The target is a short-chain dehydrogenase from Bacillota, possibly just one domain of the protein. The binder is a nanobody, and its site is a mostly helical surface, with neighboring loops and strands, that mixes hydrophobic, polar and charged side chains.

The target sequence: MAKHEFGIMQNNPASEERFDSYEPQKYNCISIDDDFIEPIMTELQSMDCYWHTLQRAEKGLAYCGITLIPPESMELFISILLLQNKEEYFQLICMANQARENKKYLIHFGI

The starting nanobody: EVQLLESGGGEVQPGGSLRLSCAASGFTFSSSLMSWYRQAPGKQREWVSVISPDGLTGYAESVKGRFTISRDNAKNTLYLQMSSLRAEDTAVYYCAKFELINGRTPIYYWGQGTLVTVKP

Modelled complex:
């Protein structure tokens, strides 16, 4: 089953930096089955994100690409995940909360 | 050292109400995701409710509309207001703190639990 990877970026991306390589181990990513991401992709379109670089502002996740989720979007991300009322999102909710608390980006690797 | 101490359990009649409390210490309560779980005899522990630091809540379908989770960050205390109690709500209720070690490895911290018994 296809999986998405999410990790906390210990160093926030620089404005010129580009992320094109699939490297979830570098960011100690957690995996979540696409069965839990695909159904909420429409709700996630409400979040301001960046795809591959801070030079490309987008809404929501790059389903098959790399997403940088800024700390400013983390409260909304947490709320969308909580509204699903499913324990399967708790690891990701906790990760997002830690990122928000420490003002860090999340990096997401799509399928 | 993370410490979680539940209280407020007891016996109630069907349709009754109880308020559970969980006193927390040893961590920054106001920035933590907190939850309630329960375990009925012979069953697996199951999630009941969750609350974010900023007060966003989630509920298991079986308790939605009957239970209300809340927190008092000034008192480091988590609450579960239970109403319209049913026999199937009989369980030991646990306060829980969920945490990721190194941004990845899940760990739960549990209290010792408080027993809620709903009797005819």
């Amino acid at each position: 089953m296809a999986k998405h990877e999410f990790g906390i970026m210990q160093n926030n991306p620089a404005s010129e930096e580009r992320f094109d390589s699939y490297e979830p181990q570098k960011y100690n990513c957690i995996s979540i089955d696409d069965d839990f991401i695909e159904p909420i992709m429409t709700e996630l379109q409400s979040m301001d994100c960046y795809w591959h670089t801070l030079q490309r502002a987008e809404k929501g996740l790059a389903y098959c690409g790399i997403t940088l989720i800024p700390p400013e979007s983390m409260e909304l991300f947490i709320s969308i995940l909580l509204l699903q009322n499913k324990e399967e999102y708790f690891q990701l909710i906790c990760m997002a909360n830690q990122a928000r608390e420490n003002k860090k980006y999340l990096i997401h690797f799509g399928i | 050292e993370v410490q979680l101490l539940e209280s407020g359990g007891g016996e109630v009649q069907p349709g009754g109400s109880l308020r559970l409390s969980c006193a927390a210490s040893g961590f920054t309560f106001s920035s933590s995701l907190m939850s309630w779980y329960r375990q009925a005899p012979g069953k697996q522990r199951e999630w009941v409710s969750v609350i974010s630091p900023d007060g966003l809540t989630g509920y298991a379908e079986s308790v939605k509309g009957r239970f209300t989770i809340s927190r008092d960050n000034a008192k480091n205390t988590l609450y579960l207001q239970m109403s319209s109690l049913r026999a199937e709500d009989t369980a030991v209720y646990y306060c829980a703190k969920f945490e990721l070690i190194n941004g990845r490895t899940p760990i739960y911290y549990w209290g010792q639990g408080t027993l809620v018994t709903v009797k005819p």

Residues are numbered sequentially along each chain, not by an antibody scheme. Each mutant is built on the current lead, initially the starting nanobody, and compared with it. All structures and binding effects here are computed estimates that would need confirming by experiment.

The predicted outcome of Leu33Trp is a strongly destabilized complex. Leu33, in the binder's CDR1, rests against target Ile93. With tryptophan there, no reliable binding arrangement emerges, so there are no new contacts to compare. The double ring may simply be too large for the space.

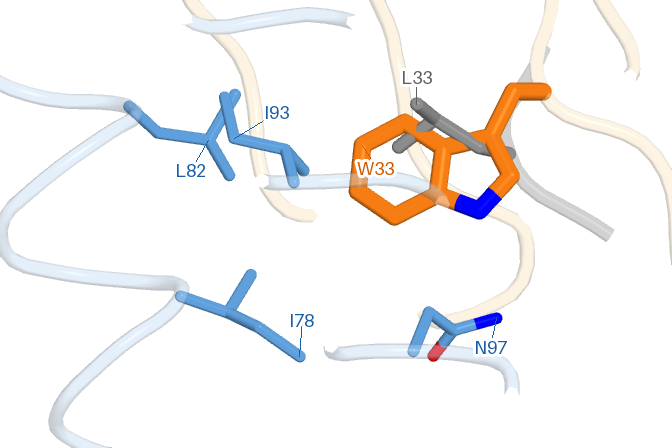
Leu33Trp, with the old side chain in gray, the new one in orange, and target Ile78, Leu82, Ile93 and Asn97 in blue. Throughout, dashed lines are the polar contacts of just the one model drawn; the discussion ignores those that don't recur across predictions.

The binder bearing Asp54Tyr is predicted to underperform the current lead. Asp54, in CDR2, has mixed surroundings: it forms a salt bridge with target Arg100 but sits near the like charge of target Glu75. Tyrosine lies against both, removing the repulsion along with the salt bridge. For this ring, the trade apparently does not pay.

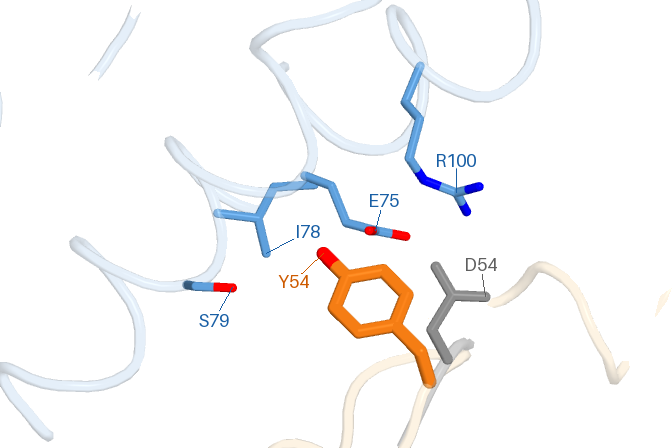
Asp54Tyr beside target Glu75, Ile78, Ser79 and Arg100.

With Leu56Gln, predicted binding worsens sharply. Leu56, also in CDR2, touches target Ser79 and Leu82, and so does glutamine, so the contacts alone don't explain the drop. A plausible cost is holding a polar amide against the target's leucine without a hydrogen bond in return.

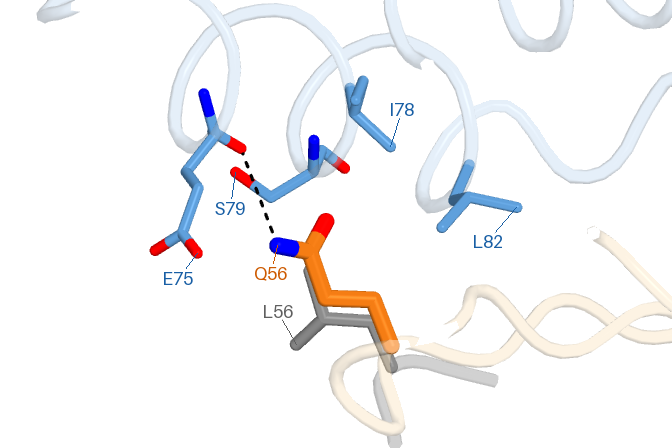
Leu56Gln near target Ser79 and Leu82.

The computed effect of Asp54Phe is to stabilize the complex, and this mutant becomes the current lead. Like tyrosine, phenylalanine gives up both the salt bridge and the repulsion to lie against target Glu75 and Arg100, but it also reaches the hydrophobic Ile78. Elsewhere, binder Ser31 settles against target Glu101, while binder Tyr37 loses its packing with target Glu87. The two rings differ only by a hydroxyl, which suggests that this group is hard to accommodate here.

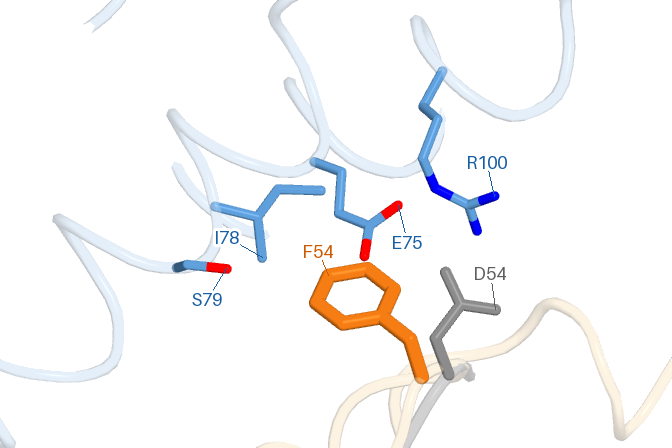
Asp54Phe among target Glu75, Ile78, Ser79 and Arg100.

The Leu100Met mutant is expected to fall short of the current lead. Leu100, in CDR3, nestles against target Gln91, Cys94 and Met95 and makes a backbone hydrogen bond to Gln98. Methionine keeps that bond but shifts its packing from Gln91 to Gln98, while binder Phe98 picks up target Phe90. The more flexible chain may fit this surface less snugly.

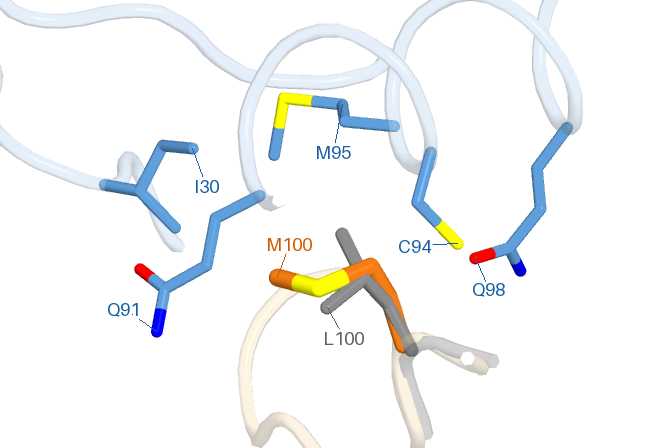
Leu100Met with target Gln91, Cys94, Met95 and Gln98.

With Leu56Val, modelled binding improves, and the substitution is carried forward. Leucine touches only target Ser79 in this background, whereas valine meets both Ser79 and Leu82. Binder Leu33 also gains contact with target Cys94, and binder Phe98 with target Phe90. Taken with the glutamine result, this suggests that a compact, nonpolar side chain helps the binder seat itself.

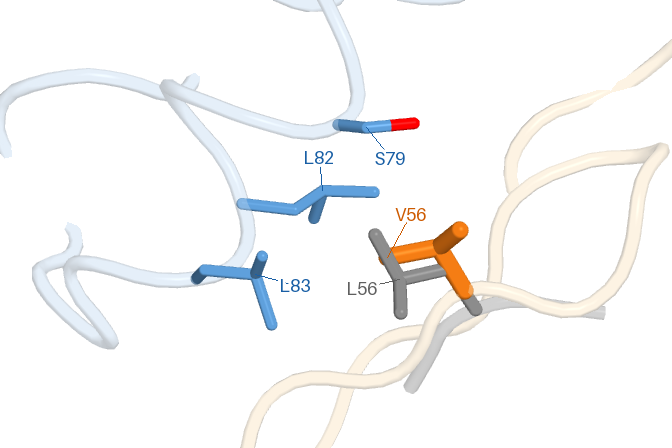
Leu56Val beside target Ser79, Leu82 and Leu83.

The predicted outcome of Leu100Met, now alongside Val56, is a less stable complex. Methionine retains leucine's contacts with target Gln91 and Cys94 but loses Met95 and the backbone hydrogen bond to Gln98. Binder Asn102 also loses its backbone bond to target Asn28, so the disturbance seems to spread along CDR3.

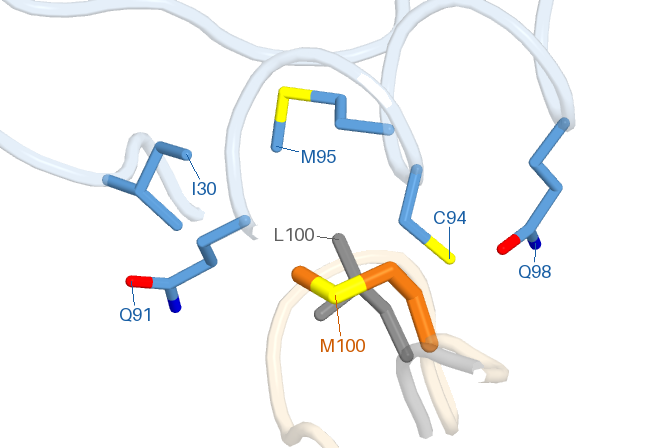
Leu100Met near target Ile30, Gln91, Cys94, Met95 and Gln98.

The binder bearing Phe54Asp is computed to perform far below the current lead. The reversion gives up the ring's contacts with target Ile78 and Arg100 and returns a negative charge to Glu75's side, this time without the Arg100 salt bridge. That uncompensated repulsion probably contributes to the drop. Binder Leu33 also parts from target Asn97, and binder Asn102 loses its bond to target Asn28.

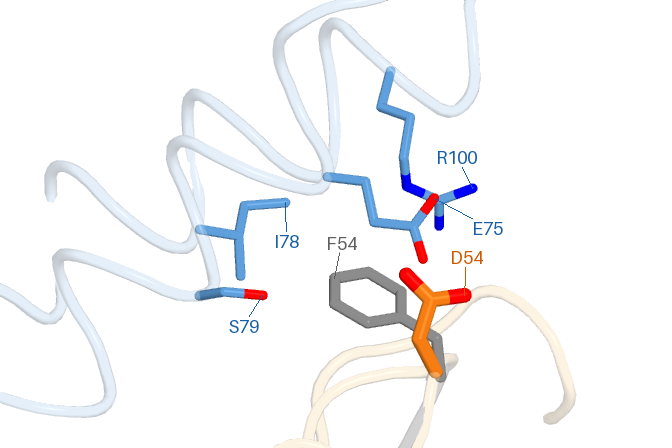
Phe54Asp with target Glu75, Ile78 and Arg100.

With Leu33Asn, binding is expected to weaken greatly. In the current lead, leucine fits against target Ile93, Cys94 and Asn97. Asparagine only grazes these residues and Ile78, and binder Pro53 loses contact with Asn97 too. Since a polar residue and a much larger one both fare badly, this spot seems to need a medium-sized hydrophobic group.

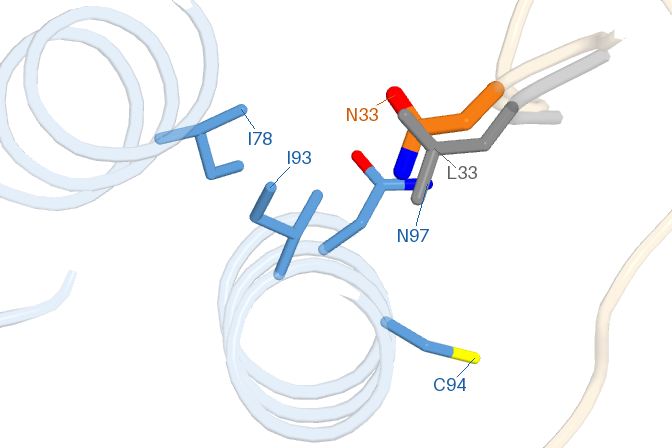
Leu33Asn among target Ile78, Ile93, Cys94 and Asn97.

The modelled effect of Leu100Thr is to destabilize the complex. Threonine hydrogen-bonds to target Gln98, but of leucine's packing partners it keeps only Cys94, losing Gln91 and Met95. The bond from binder Asn102 to target Asn28 goes as well. A short polar side chain apparently cannot replace the surface that leucine covers.

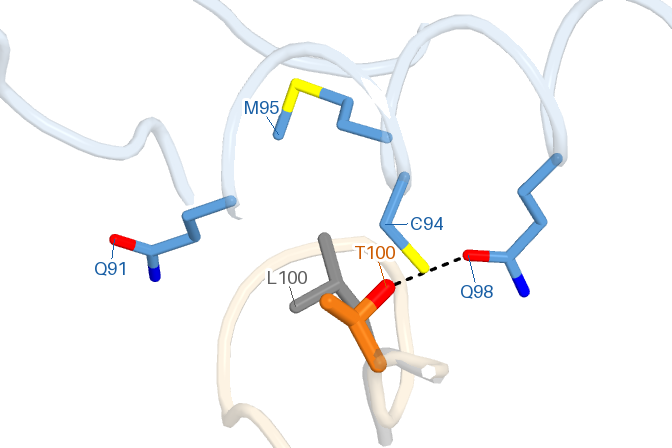
Leu100Thr beside target Gln91, Cys94, Met95 and Gln98.

The Arg104His mutant is predicted to perform like the current lead, which stays in place. At this CDR3 position, both residues lie against target Asn28 and Ile30, hydrogen-bond to the backbone of Cys29, and make a backbone bond to Gln91. Histidine is mostly uncharged at neutral pH, so these interactions may matter more than arginine's charge.

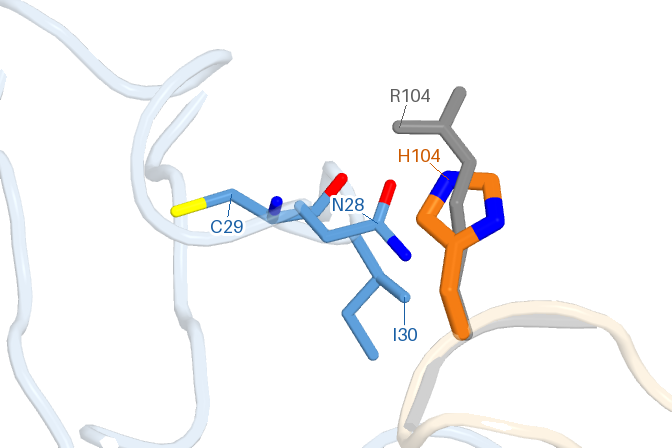
Arg104His next to target Asn28, Cys29 and Ile30.

With Tyr59His, computed binding holds, and the current lead keeps its tyrosine. This CDR2 residue makes a backbone hydrogen bond to target Asn85 before and after the substitution. An interaction made through the main chain can survive a change of side chain, which likely explains the tolerance.

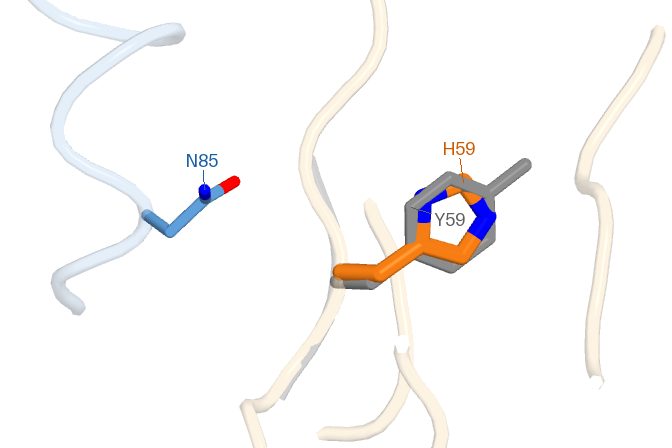
Tyr59His beside target Asn85.

The predicted outcome of Ser32Asn is a complex of about the same stability, and the substitution is not kept. Serine and asparagine alike only brush target Asn97 from this CDR1 position, so there seems little to gain or lose. Neighboring binder Leu33 loses contact with target Cys94 at no evident cost.

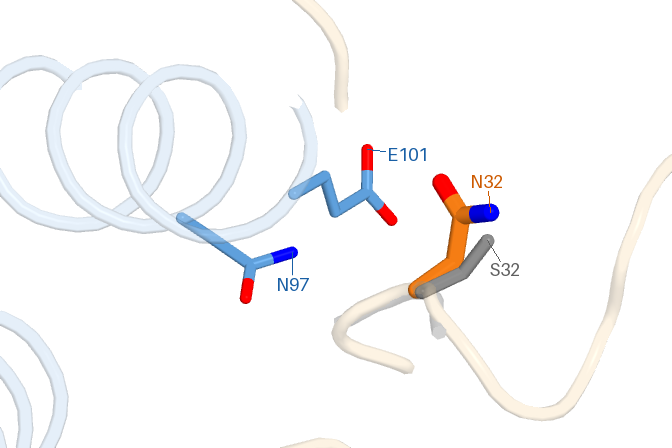
Ser32Asn near target Asn97 and Glu101.

The binder bearing Gly58Arg/Leu100Tyr is predicted to trail the current lead by a wide margin. Gly58, in CDR2, hardly reaches target Leu82 and Asn85, whereas arginine presses against both, adds Leu83 and hydrogen-bonds to the Leu82 backbone. Tyr100 keeps target Cys94, Met95 and the backbone bond to Gln98, trading contact with Gln91 for Ile8 and Gln98.

Those gains come with losses: framework Trp47 of the binder pulls away from target Asn85 and Glu87, and binder Val56 from target Ser79. The added bulk may lever the binder out of position, though neither substitution can be blamed individually.

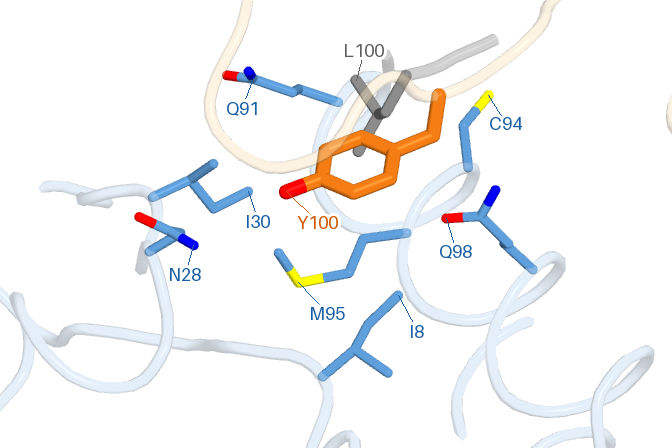
Leu100Tyr with target Ile8, Gln91, Cys94, Met95 and Gln98.

With Phe98Trp/Glu99Asp, both in CDR3, predicted binding improves, and the pair joins the current lead. Tryptophan keeps phenylalanine's contacts with target Phe90 and Cys94 but not Gln91, while either acid at position 99 only skims target Cys94 and Gln98. Binder Leu100 shifts from Gln91 to Gln98, and binder Pro106 takes up contact with Gln91. Binder Val50 and Pro53 let go of target Phe90 and Asn97, respectively. The larger ring may suit the hydrophobic patch, or the shorter acid may help the loop settle, but their effects cannot be separated.

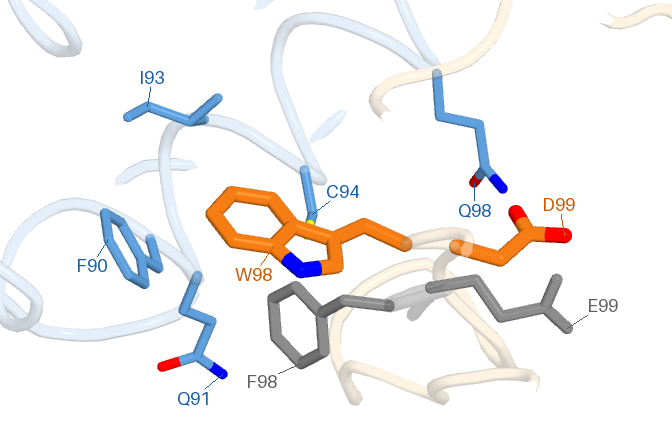
Phe98Trp/Glu99Asp among target Phe90, Gln91, Ile93, Cys94 and Gln98.

The computed effect of Leu100Met in this altered loop is to leave stability about unchanged, so leucine stays. Methionine holds target Cys94, Met95 and the backbone bond to Gln98, and moves its packing from Gln98 to Gln91. Binder Trp47 loses contact with target Asn85. The earlier penalty for methionine is gone, which suggests that its fit depends on the neighboring residues.

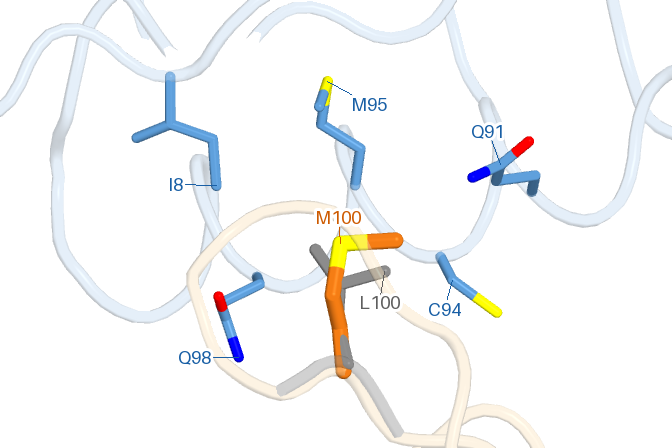
Leu100Met beside target Ile8, Gln91, Cys94, Met95 and Gln98.

The Ser52Val/Arg104Leu mutant is expected to do far worse than the current lead. In CDR2, valine turns serine's glancing approach to target Leu82 into real contact. Leu104 still touches target Asn28 and keeps the backbone bond to Gln91, but cannot make arginine's hydrogen bonds to Asn28 and the Cys29 backbone.

Further off, binder Ser31 loses its bonds to target Arg100 and Glu101, and binder Val56 leaves target Leu83. In return, binder Pro53 regains target Asn97 and binder Asp99 bonds to target Gln98. The lost hydrogen bonds are a plausible cause of the drop, but either substitution, or both, could be responsible.

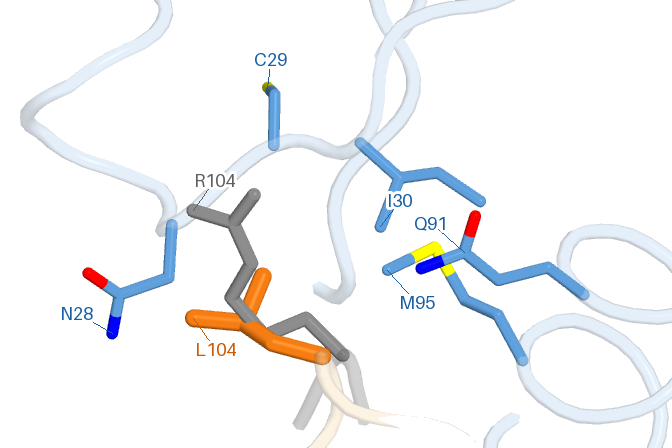
Arg104Leu near target Asn28, Cys29, Ile30 and Gln91.

The best design overall carries Asp54Phe/Leu56Val/Phe98Trp/Glu99Asp. It has a confidently modelled interface and is predicted to bind far better than the starting nanobody.

Its sequence: EVQLLESGGGEVQPGGSLRLSCAASGFTFSSSLMSWYRQAPGKQREWVSVISPFGVTGYAESVKGRFTISRDNAKNTLYLQMSSLRAEDTAVYYCAKWDLINGRTPIYYWGQGTLVTVKP

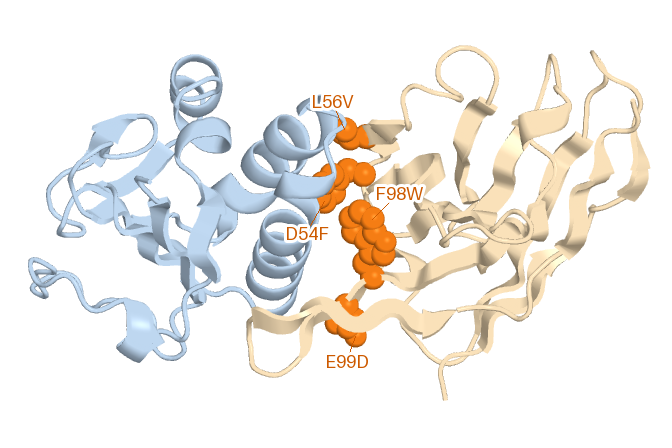
The final complex, with the target in pale blue, the binder in pale orange and the side chains that differ from the start as orange spheres.

For this target, the predictions favor well-sized nonpolar side chains across the helical surface. On the binder, that means leucine at 33 against target Ile93 and Asn97, phenylalanine at 54 against Glu75, Ile78 and Arg100, and valine at 56 against Ser79, Leu82 and Leu83. In CDR3, they favor Trp98 over target Phe90 and Cys94, together with binder Asp99, and leucine at 100, which methionine at best matches.

Around that core, binder Trp47 covers target Asn85, Glu87 and Phe90, and binder Ser31, Tyr59, Asn102 and Arg104 supply hydrogen bonds. Histidine can stand in at 59 or 104, where it preserves those bonds, and the lightly engaged position 32 accepts asparagine.

The predictions argue against tryptophan or asparagine at 33, aspartate or tyrosine at 54, glutamine at 56 and threonine at 100. They also disfavor Gly58Arg/Leu100Tyr and Ser52Val/Arg104Leu, pairs that make new local contacts while giving up established ones elsewhere in the interface.